Editing a nanobody against a serine O-acetyltransferase

The surface this nanobody covered on the Actinomycetospora serine O-acetyltransferase was made largely of loops, bordered by short stretches of helix and strand. It offered several arginines, two aspartates and a scattering of prolines and glycines. All structures and binding effects here came from computer modelling, and none was measured.

The target, which may be one domain of the enzyme: MATLHRMHRTRMDDVVIRLVYLRTRGLLGRAVRLLLFVLGIDIPRGVPIGPGLTLVHATAGLVVHPDTRIGRDVTILHGVTLGRADPWVPLHRGPMDLVVEDGAVIGTGAVVLARSGQTLTIGAGAVIGANAVVTRSVGAGETWAGNPARQVFPTDRATG

The starting nanobody: QVQLVESGGGSVQPGESLRLSCQASGRISSINVMAWYRQAPGKQRELVARIFRDGITNYGDSAWGRFTISRDNTRNTVYLQMTSLNVEDTAVYYCNGLRSSSDPDGPGELYWGRGTQVTVSS

Predicted starting complex, target first:
């Protein structure tokens, strides 16, 4: 599992990952965040990210909402959005909590959308399939795919 | 019903420090996320800092490196220690709490305080 994910990782991905962790450092971090933004990577400085982050083809796009927290050893493929489902809701009714727990894997192009007032959790070790649209919490170790995303099992797996 | 009451606001000069407190009424030992938001005149309300029940913190860009959020679960109180204040920090600061439902798909409960004014002027 870990070896497979690392086989798709380039030296550029390694550089980007290091820049993500540097985005939090003082005035340097502001410049780093701007550079990441130009590279198509929008992760606010305040989003906590545990050690061991793996990004794959991240310069092809990644957007992370400020109300997100990311655990240890999370893998995120390109084109992922961790966002808000209801951007029209006024901010005073709009705080949310989007949690990506340890070891979760978020596939290419997946869109994870929490609603105002919701805690939406991608459980530990969960796998989100490519282009899935996730609007509900995902349990630990579960695999979810589709739009809207639903839990899938080994015999139902849509990805190859 | 939970009420959040902010205190500690006031007027200070640039470079000074200020500590805000947010005390919850009633029994809220299990509020999952506590936060400070602020709203300056003519601007949208913005996140300043969040603290989760497990102690992890999350900071808005304007607060990064200068402010510290902490939580005292025995007093049901959240603090915002603000240092190196400047005039752009002038705003009404709001305490916010999010209690998640035991049903992971169920609605949470949001609580807002009435706010406390912080003014930084030379």
């Amino acid at each position: 599992m870990a070896t497979l994910h690392r086989m798709h990782r380039t030296r550029m991905d390694d550089v980007v990952i290091r820049l993500v962790y540097l985005r939090t450092r003082g005035l340097l971090g502001r410049a780093v965040r701007l550079l990441l933004f130009v590279l198509g990577i929008d992760i606010p400085r305040g989003v906590p990210i545990g050690p061991g982050l793996t990004l794959v083809h991240a310069t092809a796009g990644l957007v992370v909402h400020p109300d997100t927290r990311i655990g240890r050893d999370v893998t995120i493929l390109h084109g992922v959005t961790l966002g808000r489902a209801d951007p029209w809701v006024p901010l005073h009714r709009g705080p949310m909590d989007l949690v990506v727990e340890d070891g979760a894997v978020i596939g290419t192009g997946a869109v994870v959308l929490a609603r105002s007032g919701q805690t939406l959790t991608i459980g530990a070790g969960a796998v989100i399939g490519a282009n899935a649209v996730v609007t509900r919490s995902v349990g630990a170790g579960e695999t979810w795919a589709g739009n809207p995303a639903r839990q899938v099992f080994p015999t139902d797996r849509a990805t190859g | 019903q939970v009420q959040l009451v902010e205190s500690g606001g006031g007027s200070v000069q640039p470079g000074e420090s200020l500590r805000l407190s947010c005390q919850a009424s009633g029994r809220i030992s299990s509020i999952n996320v506590m936060a400070w938001y602020r709203q300056a005149p003519g601007k949208q309300r913005e996140l300043v800092a969040r603290i989760f029940r497990d102690g992890i913190t999350n900071y808005g860009d304007s607060a990064w490196g200068r402010f510290t959020i902490s939580r005292d679960n025995t007093r049901n109180t959240v603090y915002l220690q603000m240092t190196s204040l400047n005039v752009e920090d002038t705003a009404v600061y709001y305490c916010n709490g999010l209690r998640s439902s035991s049903d992971p798909d169920g609605p949470g409960e949001l609580y807002w305080g009435r706010g406390t004014q912080v003014t930084v002027s030379s």

Numbering runs sequentially along each chain, with no antibody scheme. In the starting model, the binder's CDR2 lay across the target's Pro48, Asp67 and Arg69, while CDR3 ran along Pro95, Met96, Gly117 and Thr119 and out to Arg136. The binder's framework also took part, reaching target residues such as Arg33 and His92. Each mutant was built on the best design so far, called the working design, and compared with it.

Relative to the starting design, P107E/L110V was predicted to leave complex formation about the same. Both positions are in CDR3. The binder's Pro107 had only grazed the target's Gly117, and glutamate did likewise. Leu110 had rested against the target's Pro95 and Gly117, whereas the shorter valine kept no consistent contact. This suggests that the leucine's nonpolar contact was worth little, although the two edits could have offset each other. Neither was kept.

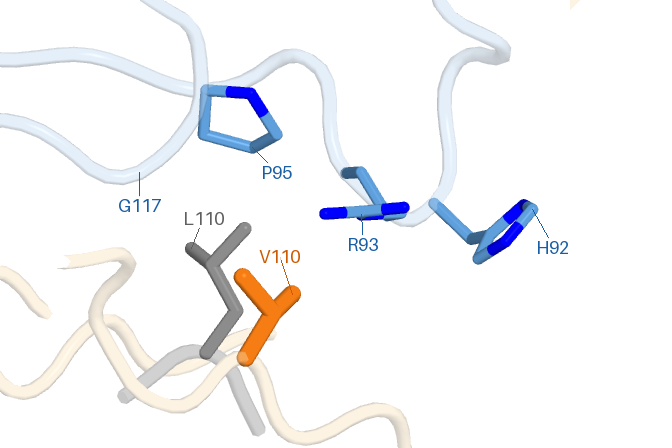
L110V is shown near the target's His92, Arg93, Pro95 and Gly117, with the old side chain gray, the new one orange and target residues blue. These views use one predicted model apiece and draw its polar contacts as dashes; some don't hold up in repeat predictions, and the text doesn't count them.

S100V/P104V made the nanobody bind worse, by the model's estimate. In CDR3, Ser100 had hydrogen-bonded to the target's Thr119, and Pro104 had lightly brushed Thr119 and Ser137. The mutant could not be placed reliably, so its new contacts are unknown. Valine has no hydroxyl to make the serine's bond, and replacing a proline can loosen a loop. Either could account for the loss, and both edits were dropped.

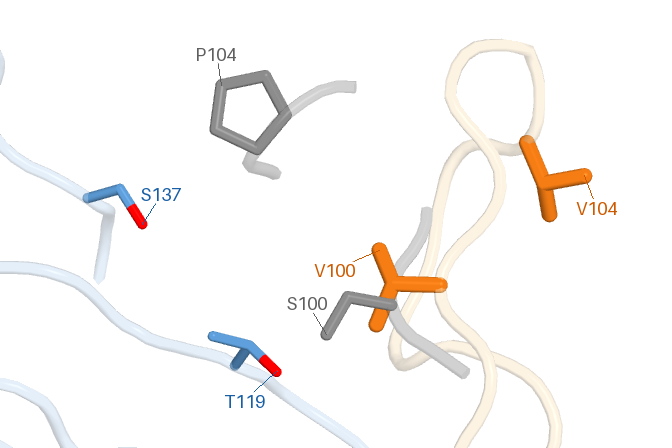
S100V/P104V is laid onto the earlier design's pose, beside the target's Thr119 and Ser137.

In the L110P mutant, predicted recognition of the target was poorer than in the working design. The leucine had lain against the target's Pro95 and Gly117, and with proline the binding position became uncertain. Since the valine mutant had given up those contacts at no evident cost, their loss alone seems an unlikely explanation. Proline restricts the backbone and removes its amide hydrogen, which may have disturbed the end of CDR3. Leu110 stayed.

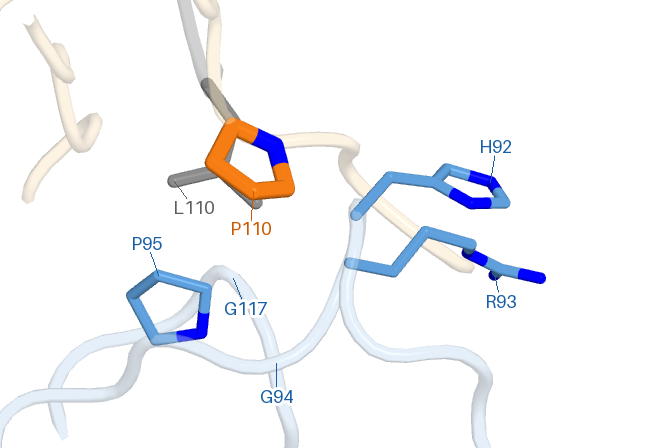
L110P is shown with the target's His92, Arg93, Gly94, Pro95 and Gly117.

With N96W, the modelled complex formed less readily. The binder's Asn96, at the base of CDR3, had made only glancing contact with the target's Pro95, and the tryptophan mutant gave no dependable arrangement to inspect. Aromatic rings often stack well on proline, but they need room to do it. A small polar residue here may instead have helped to shape the loop, something a large ring could upset. The edit was discarded.

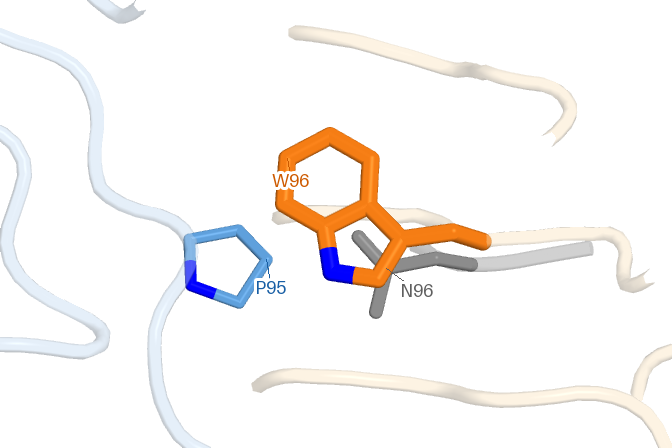
N96W is shown next to the target's Pro95.

In the T57L mutant, predicted recognition was roughly intact, though the model was unsure how the two proteins sat together. Thr57 in CDR2 had been at the fringe of the interface, just skimming the target's Gly46 and Pro48. A position so little involved might well tolerate leucine, but the uncertain placement made this weak evidence. The working design kept its threonine.

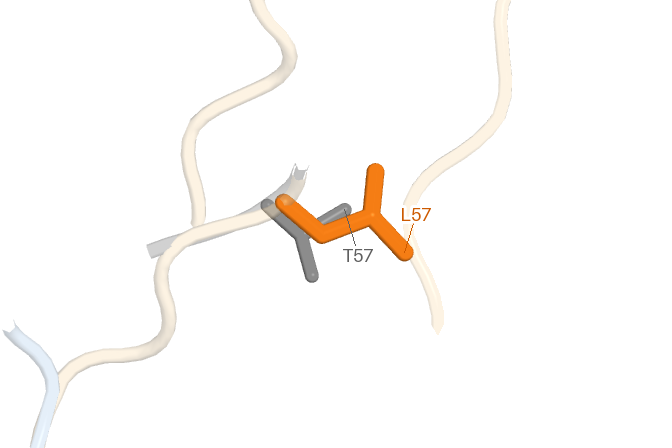
T57L is shown alone, with no target residue close enough to be drawn.

Relative to the working design, L110N seemed to favor complex formation in the model. Where leucine had offered only nonpolar contact with the target's Pro95 and Gly117, asparagine stayed against Pro95 and formed a hydrogen bond to its backbone. Elsewhere, the binder's Phe52 lost contact with the target's Asp97. A proline's backbone carbonyl can accept a hydrogen bond, and the asparagine amide can donate one, which the side chains of leucine, valine and proline cannot. That bond is the likeliest source of the gain. L110N was carried forward, and this mutant became the working design.

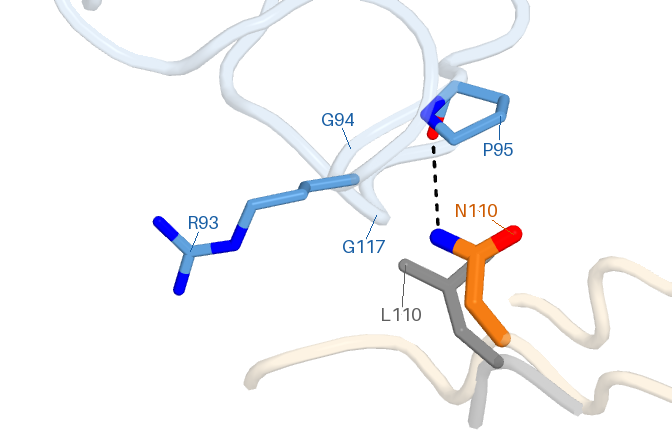
L110N is shown with the target's Arg93, Gly94, Pro95 and Gly117.

L98F was predicted to make the nanobody bind worse. Leu98 in CDR3 had nestled against the target's Met96 and Gly117. Phenylalanine kept Gly117 but exchanged Met96 for Pro95 and Gln118, and the effects spread. The binder's Val33 lost the target's Asp97, and its Tyr37 and Trp112 both lost Pro95. In return, its Phe52 regained Asp97 and its Asp61 picked up a salt bridge with the target's Arg33. The larger, flatter ring apparently shifted the surrounding fit, costing more than it added. Leu98 was retained.

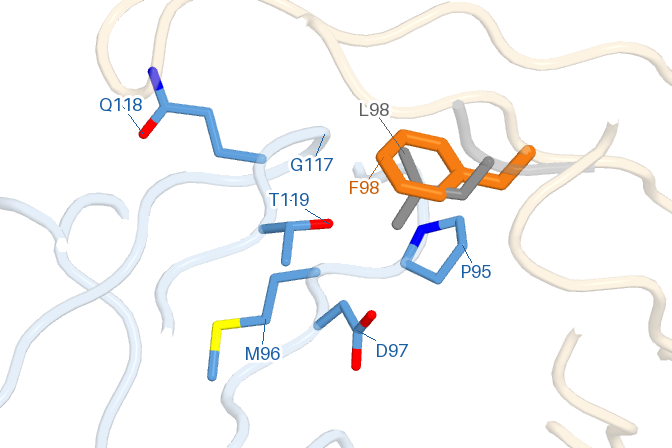
L98F is shown among the target's Pro95, Met96, Asp97, Gly117, Gln118 and Thr119.

In the V33D/I56L mutant, predicted recognition was far poorer than in the working design. Val33 in CDR1 had sat against the target's Asp97, and Ile56 in CDR2 against its Pro48. No trustworthy model of the new complex emerged. An aspartate at 33 would put one negative charge beside another, which makes it the more obvious suspect. However, leucine branches differently from isoleucine and could also have fitted less well, so the blame could not be assigned. Neither edit was kept.

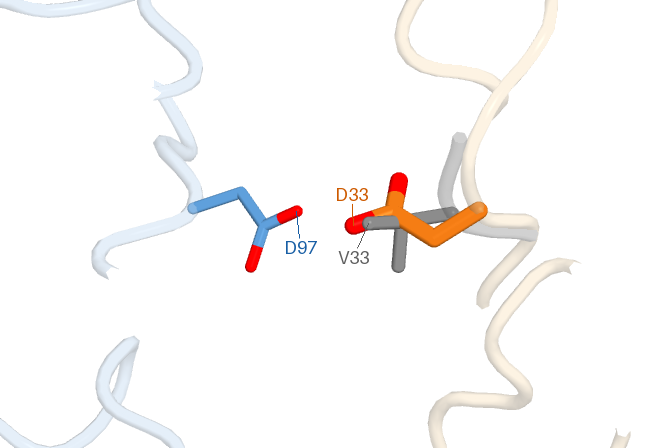
V33D is shown beside the target's Asp97, with the mutant laid onto the earlier design's pose.

With D105E, the complex was computed to form less readily. Asp105 in CDR3 had leaned on the target's Arg136 and formed a salt bridge with it. Glutamate did both as well, and the binder's Asp61 gained a salt bridge with the target's Arg33, so the contacts do not explain the decline. The longer, more flexible side chain may have paid more to hold the same pairing. Asp105 stayed.

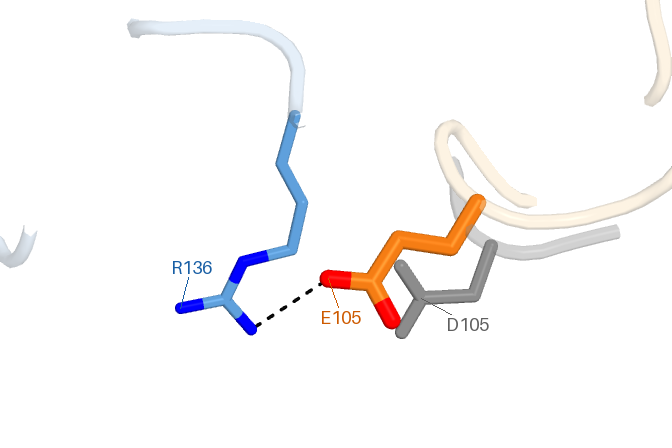
D105E is shown with the target's Arg136.

In the N96M mutant, modelled recognition of the target was much poorer. The asparagine had again been only in marginal contact with the target's Pro95, and the methionine version found no convincing placement. Both a rigid ring and a flexible chain had now done worse here. Each was larger and more hydrophobic than asparagine, which suggests that small size or polarity mattered, perhaps to the nanobody's own structure. The edit was not kept.

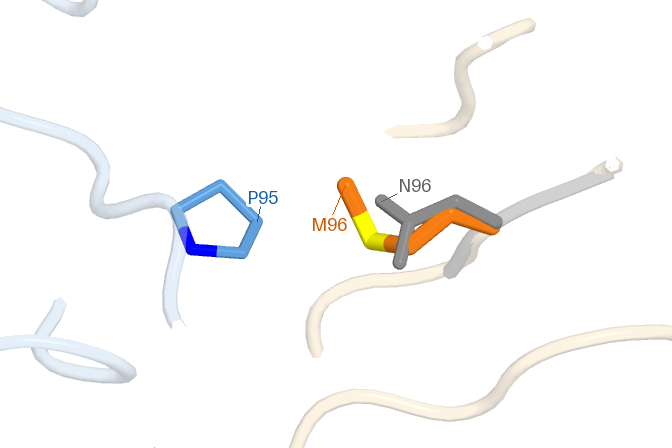
N96M is shown next to the target's Pro95.

Relative to the working design, P104Y/G108R was predicted to disfavor complex formation strongly. In CDR3, Pro104 had been just within reach of the target's Gln118, while Gly108 had made a backbone-to-backbone hydrogen bond with the target's Gly117. The mutant's position on the target was unresolved. Glycine allows close approach and unusual backbone angles, and arginine could have spoiled either. Losing the proline might also have reshaped the loop, so neither edit could be singled out. Both were dropped.

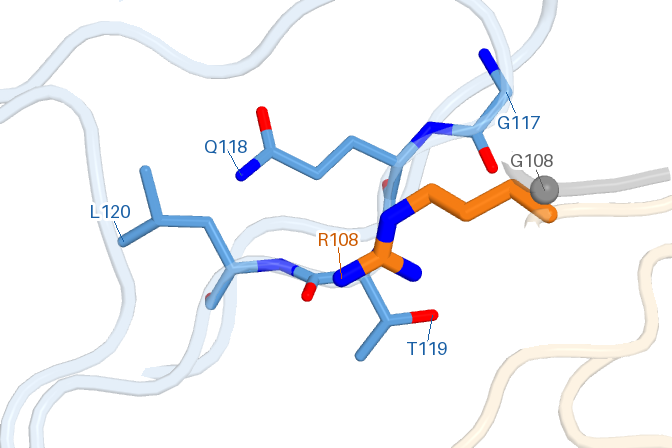
G108R is shown near the target's Gly117, Gln118, Thr119 and Leu120, with the mutant laid onto the earlier design's pose.

D54Y made predicted binding far worse. Asp54 in CDR2 had formed a salt bridge with the target's Arg69, and with tyrosine the model no longer settled on a credible complex. Tyrosine can lie against an arginine, but it supplies no negative charge and takes up much more space. As a lone edit, this was good reason to infer that a compact acidic residue suited the spot. Asp54 was retained.

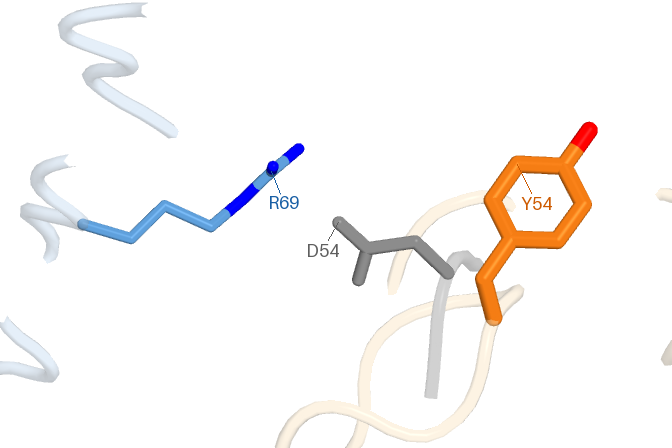
D54Y is shown with the target's Arg69.

In the V33D/L98N mutant, recognition was computed to be far poorer than in the working design. The binder's Val33 had touched the target's Asp97, and its Leu98 had touched Met96 and Gly117. The mutant was too uncertainly placed for its contacts to be read. Two neighboring nonpolar contacts had been turned polar, one with a likely charge repulsion. V33D had now appeared in two large losses, but never alone, so its part remained unproven. Both edits were discarded.

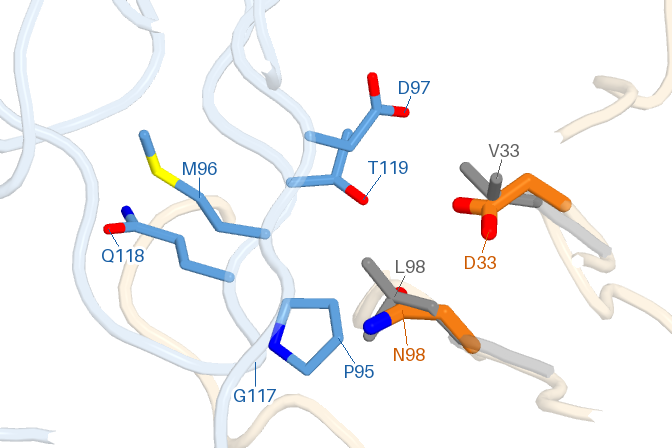
V33D/L98N is laid onto the earlier design's pose, with the target's Pro95, Met96, Asp97, Gly117, Gln118 and Thr119.

With T57F, the modelled complex formed about as readily as before. Threonine at this CDR2 position had made only faint contact with the target's Pro48, and phenylalanine got no further. Together with the leucine result, this suggests that the side chain pointed mostly away from the target, where extra bulk neither helped nor hurt. The working design was unchanged.

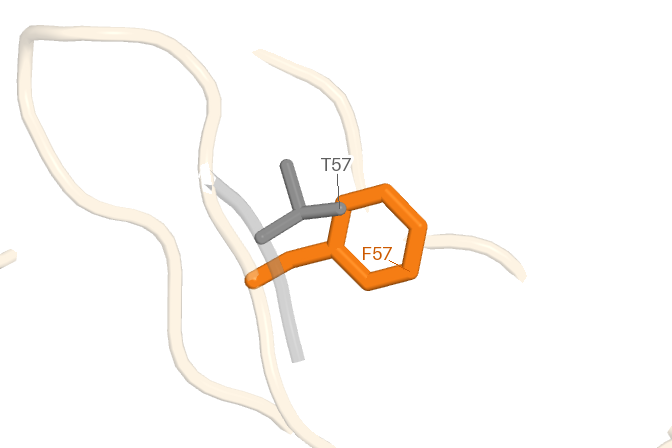
T57F is shown alone, since no target residue lies near enough to be drawn.

In the F52Y/S102R mutant, predicted recognition of the target was far better. Tyr52 in CDR2 lay against the target's Arg69, as phenylalanine had. Position 102 in CDR3 had no lasting target contact as either serine or arginine. The new interaction was elsewhere, a salt bridge between the binder's Arg50 and the target's Asp97. The tyrosine hydroxyl might have helped to organize that polar cluster, or Arg102 might have influenced the loop's shape. The edited residues' own contacts do not explain the gain, and neither edit was tested alone. Both were carried forward.

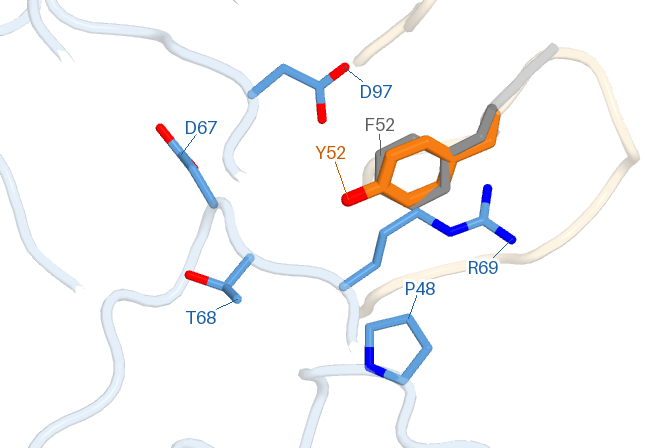
F52Y is shown with the target's Pro48, Asp67, Thr68, Arg69 and Asp97.

The best design overall was therefore F52Y/S102R/L110N. It was predicted to bind far better than the starting nanobody, and its interface was modelled with confidence.

Its sequence: QVQLVESGGGSVQPGESLRLSCQASGRISSINVMAWYRQAPGKQRELVARIYRDGITNYGDSAWGRFTISRDNTRNTVYLQMTSLNVEDTAVYYCNGLRSSRDPDGPGENYWGRGTQVTVSS

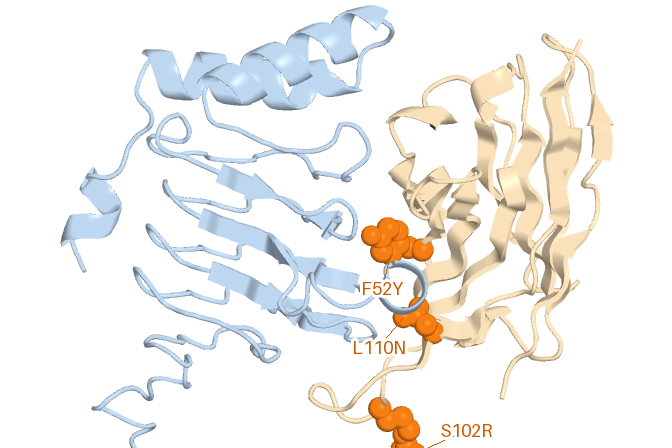
The whole final complex is shown with the target pale blue, the binder pale orange and the side chains that differ from the start as orange spheres.

For this target, the predictions favored well-matched charges and hydrogen bonds around a few modest nonpolar contacts. On the CDR2 side, that meant a short acid at binder position 54 for the target's Arg69, with Tyr52 and Ile56 alongside and Arg102 accompanying the tyrosine from CDR3. The binder's Arg50 paired with the target's Asp67 and Asp97. In CDR3, the predictions favored aspartate over glutamate at 105 for the target's Arg136, leucine at 98 against its Met96 and Gly117, and an amide at 110 for the backbone of its Pro95. The binder's Val33, Ser100, Pro104 and Gly108 also looked worth keeping, though they were changed only in pairs. Its framework residues Tyr37, Arg45, Asp61, Trp64 and Trp112 completed the interface, but like Arg50 and Asn58 they were never varied.

The predictions argued against large hydrophobic residues at binder position 96, aromatic rings at 54 or 98, proline at 110 and, more tentatively, a negative charge facing the target's Asp97. Added hydrophobic bulk at position 57 brought no predicted benefit.